Mutations in a minibinder designed against ADP-ribose pyrophosphatase

The target was ADP-ribose pyrophosphatase, with the sequence: MTDTADFPHDPFDPEDSTPAGWLSEQELTGARSHLPLVYVDAVPVRVDDSGDVVAVGLLLRVSRTGVMTRALVSGRVMYHERLRDALLRHIEKDLGPVALPQIPSSPQPFTVAEYFPTPGVTAYYDARQHAVSMAYVVPVTGDCRPQQHALDLAWLTPEQACSEEVQAEMYGGQGTLLKQAMAHVGRLA

The starting minibinder was: ESLTEEDREYLEELAEEYKEKLKENPGNSEAIIREFQRKVYDFLKGRGYNFKFMREILEKYYQQVQ

The two are predicted to dock like this:
């Protein structure tokens, strides 16, 4: 008869009813005052049979002040969440459950964007927080549909995505990330 | 680009409808505003207006219903 052994705590125990890593507004404000936060950015792309990027997916969102902008898939990495899992969660959140993202087991970001609440520390500024974002190019092969908070999903060529007009329509610093993504994939071609 | 008289009239009626919904449901304002913005966007897209113009109209009507 096998001895009863002490089992390690299971961090995925369903009896832990509080969502791990979710913060109230007050808790998030407190965290932002004391810690850098971790984000992921995803640039969803369509690739052809040769592996060349032929389209980039940009969400259309409306800001709290009524301004329509183009945006990447983006979001906070939660406590105890792997970067790959955060990518999958945010892609499903923004592009739907059948987007079919092609993410390897150990995905490599094409860049790291460091946001500071003080202008001029880096090229990235966010008055709310110090944040570190790992940014990824993510091939999506499924039926991508804009979800809850997006008005639309537009597919642009890499040339269109880097145009001055589209860059001026991008949310925050995501235009810079998009250009870096397009340069990154062009080096691989 | 400019709104046709018909399109402007539709959007004005929609804005009045949603202004009233906001008054009647103060605890649900974010969802109501989101629904309004989607209806305005879908209408404008279906009429073929360009992105810059649609942005101007969405911003206008967002301010109008507040």
């Amino acid at each position: 008869m096998t001895d009863t052994a002490d089992f390690p705590h299971d961090p995925f125990d369903p009896e832990d009813s509080t969502p791990a890593g979710w913060l109230s507004e007050q808790e998030l404000t407190g965290a932002r005052s004391h810690l850098p936060l971790v984000y992921v950015d995803a640039v969803p792309v369509r690739v052809d049979d040769s592996g060349d990027v032929v389209a980039v997916g940009l969400l259309l969102r409306v800001s709290r002040t009524g301004v329509m902008t183009r945006a990447l898939v983006s979001g906070r990495v939660m406590y105890h969440e792997r970067l790959r899992d955060a990518l999958l969660r945010h892609i499903e959140k923004d592009l739907g459950p059948v987007a079919l993202p092609q993410i390897p087991s150990s995905p490599q970001p094409f860049t790291v964007a460091e946001y500071f609440p003080t202008p001029g520390v880096t090229a990235y500024y966010d008055a709310r927080q110090h944040a570190v974002s790992m940014a990824y190019v993510v091939p999506v092969t499924g039926d991508c549909r804009p979800q809850q908070h997006a008005l639309d999903l537009a597919w642009l060529t890499p040339e269109q995505a880097c145009s001055e007009e589209v860059q001026a329509e991008m949310y925050g610093g995501q235009g810079t990330l998009l250009k870096q993504a397009m340069a990154h994939v062009g080096r691989l071609a | 680009e400019s709104l046709t008289e018909e399109d402007r009239e539709y959007l004005e009626e929609l804005a009045e409808e949603y202004k009233e919904k906001l008054k009647e449901n103060p605890g649900n304002s974010e969802a109501i505003i989101r629904e309004f913005q989607r209806k305005v966007y879908d209408f404008l897209k279906g009429r073929g207006y360009n992105f810059k113009f649609m942005r101007e109209i969405l911003e206008k009507y967002y301010q109008q219903v507040q």

All structures and binding outcomes were computed, reflecting the predicted quality of each interface, and none was tested by experiment.

The first design changed Met54 to Tyr and Tyr62 to His, both in the binder's third helix, and predicted binding was improved. Met54 had only grazed target Met68, whereas the tyrosine packed against it. His62 kept the hydrogen bond to the backbone of target Arg64 and the packing on Thr65 and Gly66, though it no longer packed on Arg64. Binder Gln37 and Arg55 also gained hydrogen bonds to the target backbone. Either mutation could have been responsible, and the pair was carried forward as the reference for the next comparison.

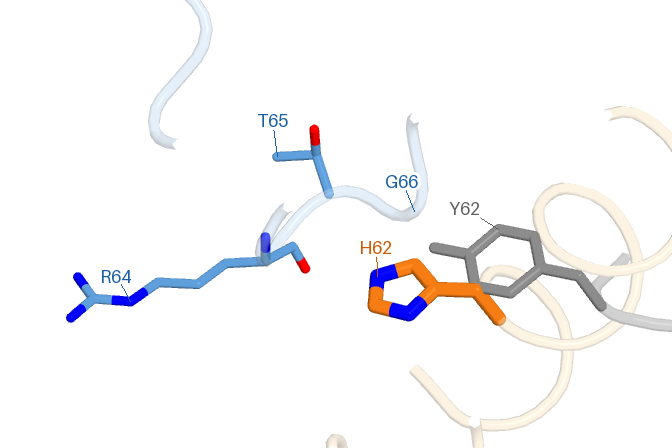
Binder Tyr62 to His beside target Arg64, Thr65 and Gly66, with the old side chain in gray, the new one in orange and target residues in blue. Dashes in these pictures mark polar contacts in a single prediction; some don't hold up in repeat predictions, and the text doesn't count them.

With Arg38 to Gln, in the second helix, the binder was predicted to bind more tightly. Arginine had hydrogen-bonded to the backbone of target Ala150 and Leu151. Glutamine kept the bond to Leu151 and the packing against it, while binder Arg34 gained bonds to the backbone of target Gln148 and Ala150. The shorter, neutral amide may have served this stretch of backbone while leaving room for the neighboring arginine. This design became the reference.

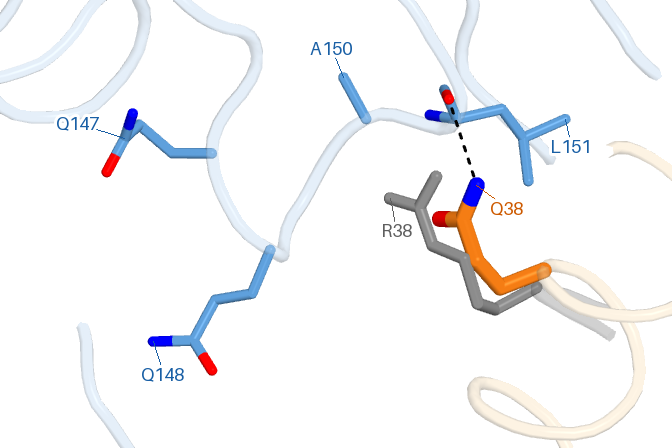
Binder Arg38 to Gln, with target Gln147, Gln148, Ala150 and Leu151.

Combining Arg34 to Val with Leu58 to Tyr reduced predicted binding sharply. Valine, which has no side-chain donor, lost both of the arginine's backbone hydrogen bonds and scarcely reached target His149. In the third helix, Leu58 had rested on target Met68, but the bulkier tyrosine lay against Gly66 instead. Either loss could have mattered, and neither mutation was kept.

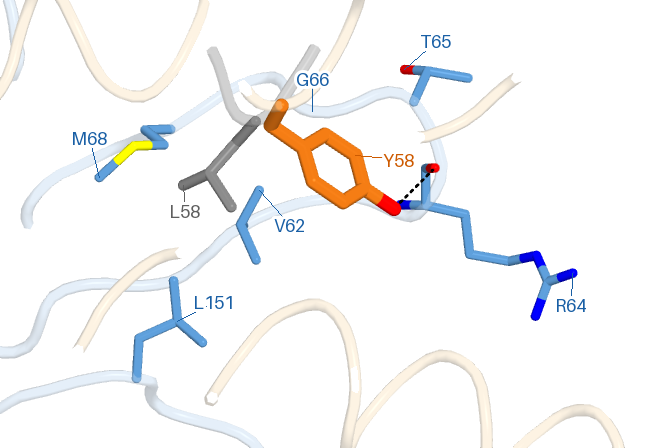
Binder Leu58 to Tyr, with target Val62, Arg64, Thr65, Gly66, Met68 and Leu151.

Phe51 to Tyr, together with His62 to Glu, gave a design predicted to bind much more weakly. Phe51, in the third helix, had packed on target Met68, Thr69, Arg70 and Glu169. Tyrosine made a hydrogen bond to the Met68 backbone but lost Thr69 and Arg70. Glu62 gave up the bond to the backbone of target Arg64 and kept only a faint contact with Gly66, plausibly because a carboxylate cannot donate a hydrogen bond as histidine can. The reference stood.

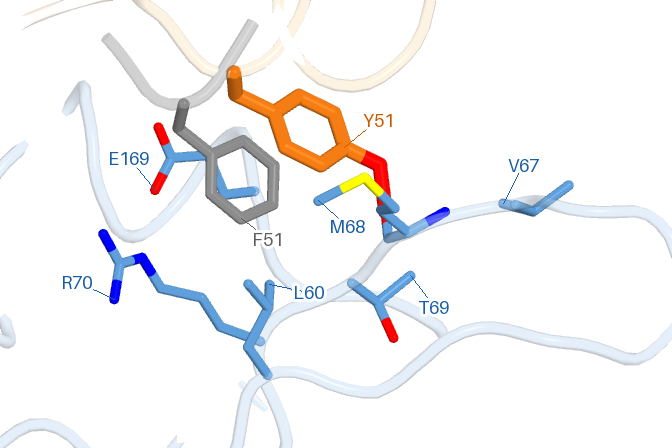
Binder Phe51 to Tyr, with target Leu60, Val67, Met68, Thr69, Arg70 and Glu169.

The next design carried Gln37 to Asn and Glu59 to Leu, and its predicted binding was improved. Gln37 had packed on target Val62, while the shorter asparagine only brushed Val62 and Leu151. Position 59, in the third helix, moved its contact from target Val67 to Gly66. Leucine may have suited that uncharged strand better than glutamate, but the contacts offered no clear explanation, and binder Glu30 even lost a salt bridge to target Arg64. Both mutations entered the reference.

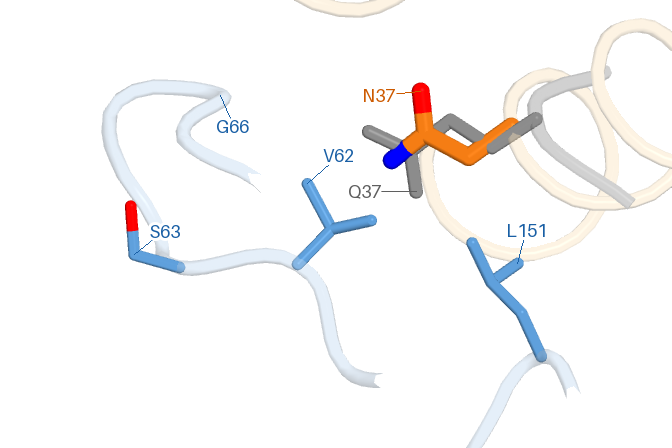
Binder Gln37 to Asn, with target Val62, Ser63, Gly66 and Leu151.

When Arg55 to Met was tried alone, predicted binding was reduced. Both side chains packed on target Met68, but their neighbors in the third helix changed: Tyr54 and Leu58 lost Met68, the latter shifting to target Val62, and Phe51 lost target Thr69. Arginine may therefore have helped to seat the helix, and it was retained.

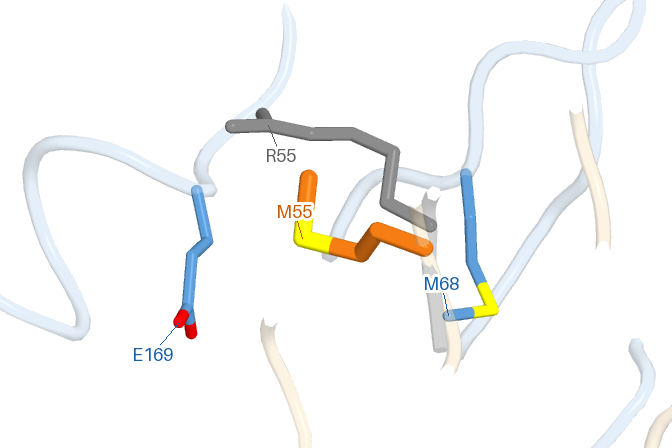
Binder Arg55 to Met near target Met68 and Glu169, with the earlier binder laid onto the new pose.

A design with Lys45 to Phe and Leu58 to Val was predicted to bind more weakly. From a binder loop, Lys45 had formed a salt bridge with target Asp152, which the uncharged phenylalanine hardly touched. Val58 packed on target Val62 instead of Met68, and binder Tyr54 also lost Met68. The broken charge pair and the thinner hydrophobic cover were both plausible causes, and the design was set aside.

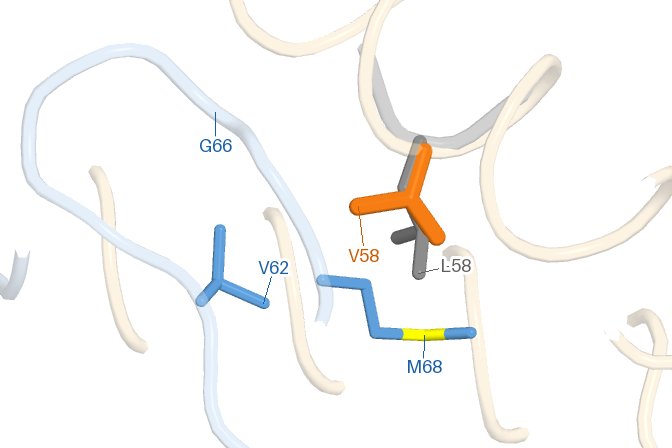
Binder Leu58 to Val near target Val62, Gly66 and Met68, with the earlier binder laid onto the new pose.

Glu9 to Lys left predicted binding essentially unchanged. Neither side chain at this first-helix position made a steady contact with the target. The salt bridge between binder Glu30 and target Arg64 reappeared without evident benefit, and the mutation was not adopted.

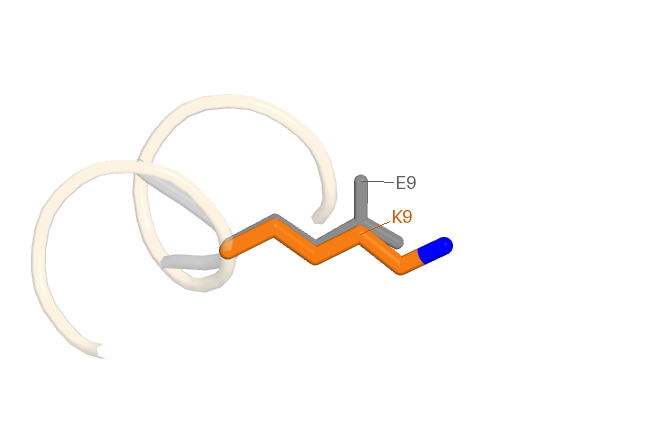
Binder Glu9 to Lys, with the earlier binder laid onto the new pose and no target residue near enough to draw.

After Tyr41 to Asn, predicted binding was greatly reduced. From the second helix, tyrosine had packed on target Leu60, Leu151 and Asp152 and hydrogen-bonded to Asp152. The variant could not be placed on the target with confidence, so its contacts were unknown. Asparagine was probably too small to replace a ring that both covered two leucines and carried a hydroxyl to the aspartate. Tyr41 stayed.

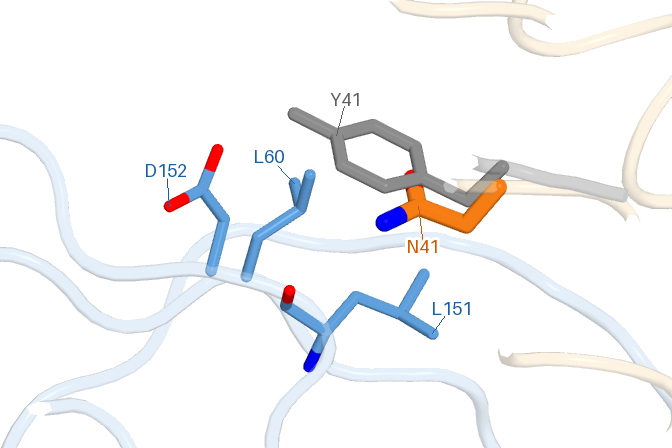
Binder Tyr41 to Asn near target Leu60, Leu151 and Asp152, with the variant laid onto the earlier design's pose.

Pairing Arg34 to Tyr with Phe51 to Tyr reduced predicted binding. Tyr34 packed on target Pro8 and His149 but lacked the arginine's hydrogen bond to the Gln148 backbone. Tyr51 held target Leu60, Met68 and Arg70 while losing Thr69 and Glu169. As before, tyrosine covered less of this site than phenylalanine, though its effect was again not isolated. The reference was kept.

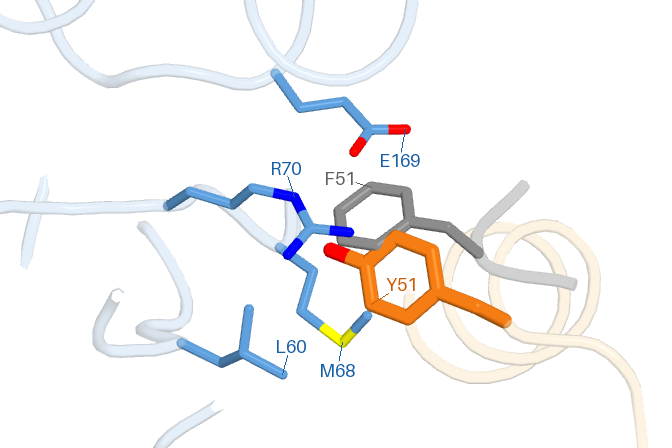
Binder Phe51 to Tyr near target Leu60, Met68, Arg70 and Glu169, with the earlier binder laid onto the new pose.

With Arg34 to Leu, Leu59 to Tyr and His62 to Asn, predicted binding was about the same. Leu34 retained packing on target His149 but lost Gln148, and Asn62 packed on target Gly66 but lost Thr65 and the bond to Arg64. Meanwhile, Tyr59 packed on target Val67 and made a backbone-to-backbone hydrogen bond with Gly66, and binder Gln63 and Gln66 bonded to the backbone of target Thr65 and Arg64, respectively. Gains may have offset losses, so Arg34 and His62 did not appear indispensable. The reference did not change.

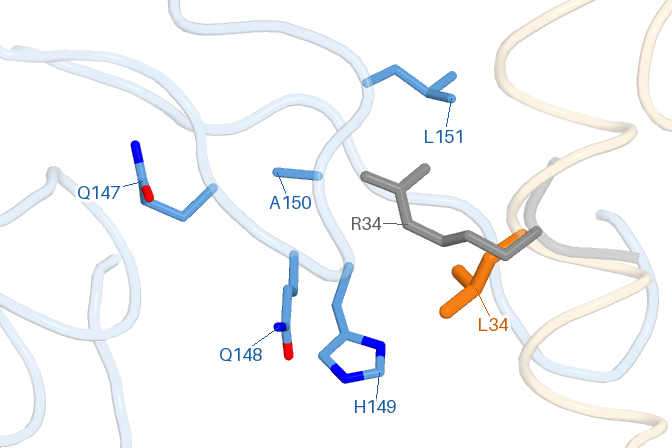
Binder Arg34 to Leu, with target Gln147, Gln148, His149, Ala150 and Leu151.

A design combining Glu12 to Asp, Phe43 to Arg and Tyr54 to Val was predicted to bind more tightly. Positions 12 and 43, in the first and second helices, had no steady target contact before or after. Val54 packed on target Met68 as tyrosine had, suggesting that a ring was unnecessary there. The contacts did not explain the gain, and all three mutations were carried forward.

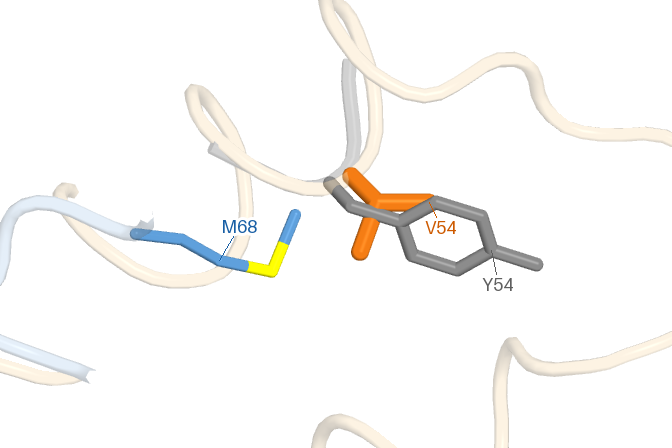
Binder Tyr54 to Val beside target Met68.

For Glu30 to His, Phe51 to Leu and Leu59 to Phe together, predicted binding was strongly reduced. His30, in the second helix, packed on target Arg64, which glutamate had only grazed, and Phe59 added target Val67 to the Gly66 contact. Leu51, however, kept only target Leu60 and Met68, losing Thr69, Arg70 and Glu169, and binder Val54 lost Met68. The smaller side chain at position 51 was a likely contributor. None of these mutations was kept.

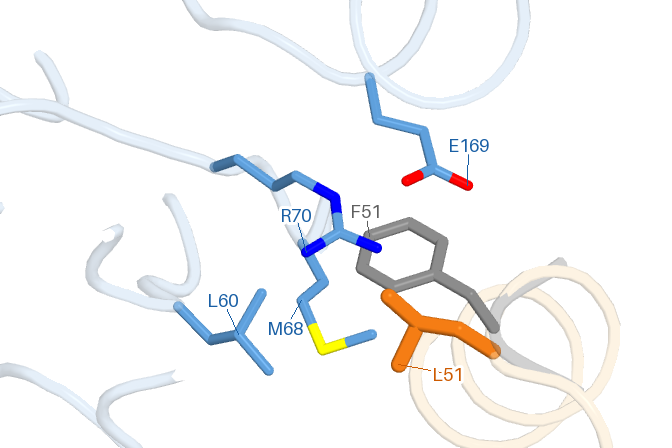
Binder Phe51 to Leu near target Leu60, Met68, Arg70 and Glu169, with the earlier binder laid onto the new pose.

Glu30 to Leu, Asn37 to Thr and Arg55 to Asn produced a binder predicted to bind more weakly. Leu30 packed on target Pro11 in place of a slight contact with Arg64, and Thr37 packed more closely on target Val62. Asn55 kept the packing on target Met68 and added a hydrogen bond to its backbone. These apparent gains did not account for the result, although replacing Arg55 had also been unfavorable earlier. The reference remained.

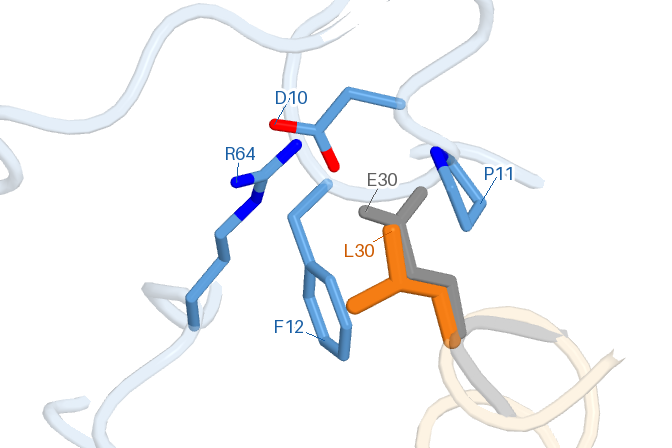
Binder Glu30 to Leu near target Asp10, Pro11, Phe12 and Arg64, with the earlier binder laid onto the new pose.

Predicted binding was reduced by the combination of Asn37 to Asp, Phe51 to Leu and Leu59 to Phe. Asp37, like asparagine, only brushed target Val62 and Leu151. Leu51 again lost target Thr69, Arg70 and Glu169. Phe59 again added target Val67, and binder His62 and Gln63 gained hydrogen bonds to the target backbone, apparently without compensating. Because Leu51 always came with Phe59, their effects could not be separated. This design was also set aside.

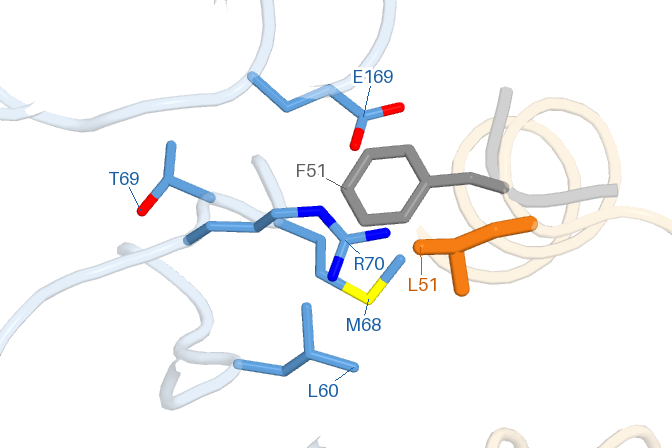
Binder Phe51 to Leu, with target Leu60, Met68, Thr69, Arg70 and Glu169.

The best design overall carried Glu12 to Asp, Gln37 to Asn, Arg38 to Gln, Phe43 to Arg, Met54 to Val, Glu59 to Leu and Tyr62 to His. It was predicted to bind far more tightly than the starting binder, through a confidently modelled interface.

Its sequence was: ESLTEEDREYLDELAEEYKEKLKENPGNSEAIIREFNQKVYDRLKGRGYNFKFVREILLKYHQQVQ

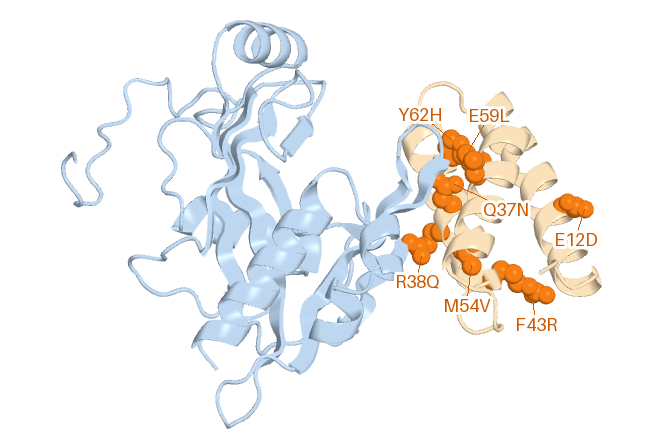
The whole final complex, with the target in pale blue, the binder in pale orange and side chains that differ from the start as orange spheres.

For this target, the predictions favored two aromatic anchors on the binder: Tyr41, covering target Leu60 and Leu151 and bonding to Asp152, and Phe51, spanning target Leu60, Met68, Thr69, Arg70 and Glu169. Around them, they favored a neutral amide at binder position 38 for the backbone of target Leu151, and arginine at position 55 against target Met68. Less firmly, they supported Lys45 opposite target Asp152 and aliphatic side chains at binder positions 54, 58 and 59, along the target strand residues Met68, Val62 and Gly66. Binder Arg34, beside target His149, and His62, over target Thr65 and Gly66, were more negotiable, though valine at 34 and glutamate at 62 each appeared in a design with much weaker predicted binding. The changes to avoid were shrinking Tyr41, replacing Arg55 and, on evidence from combined mutations only, exchanging Phe51 for leucine or tyrosine. Extra contacts at the edge of the interface did not reliably improve predicted binding.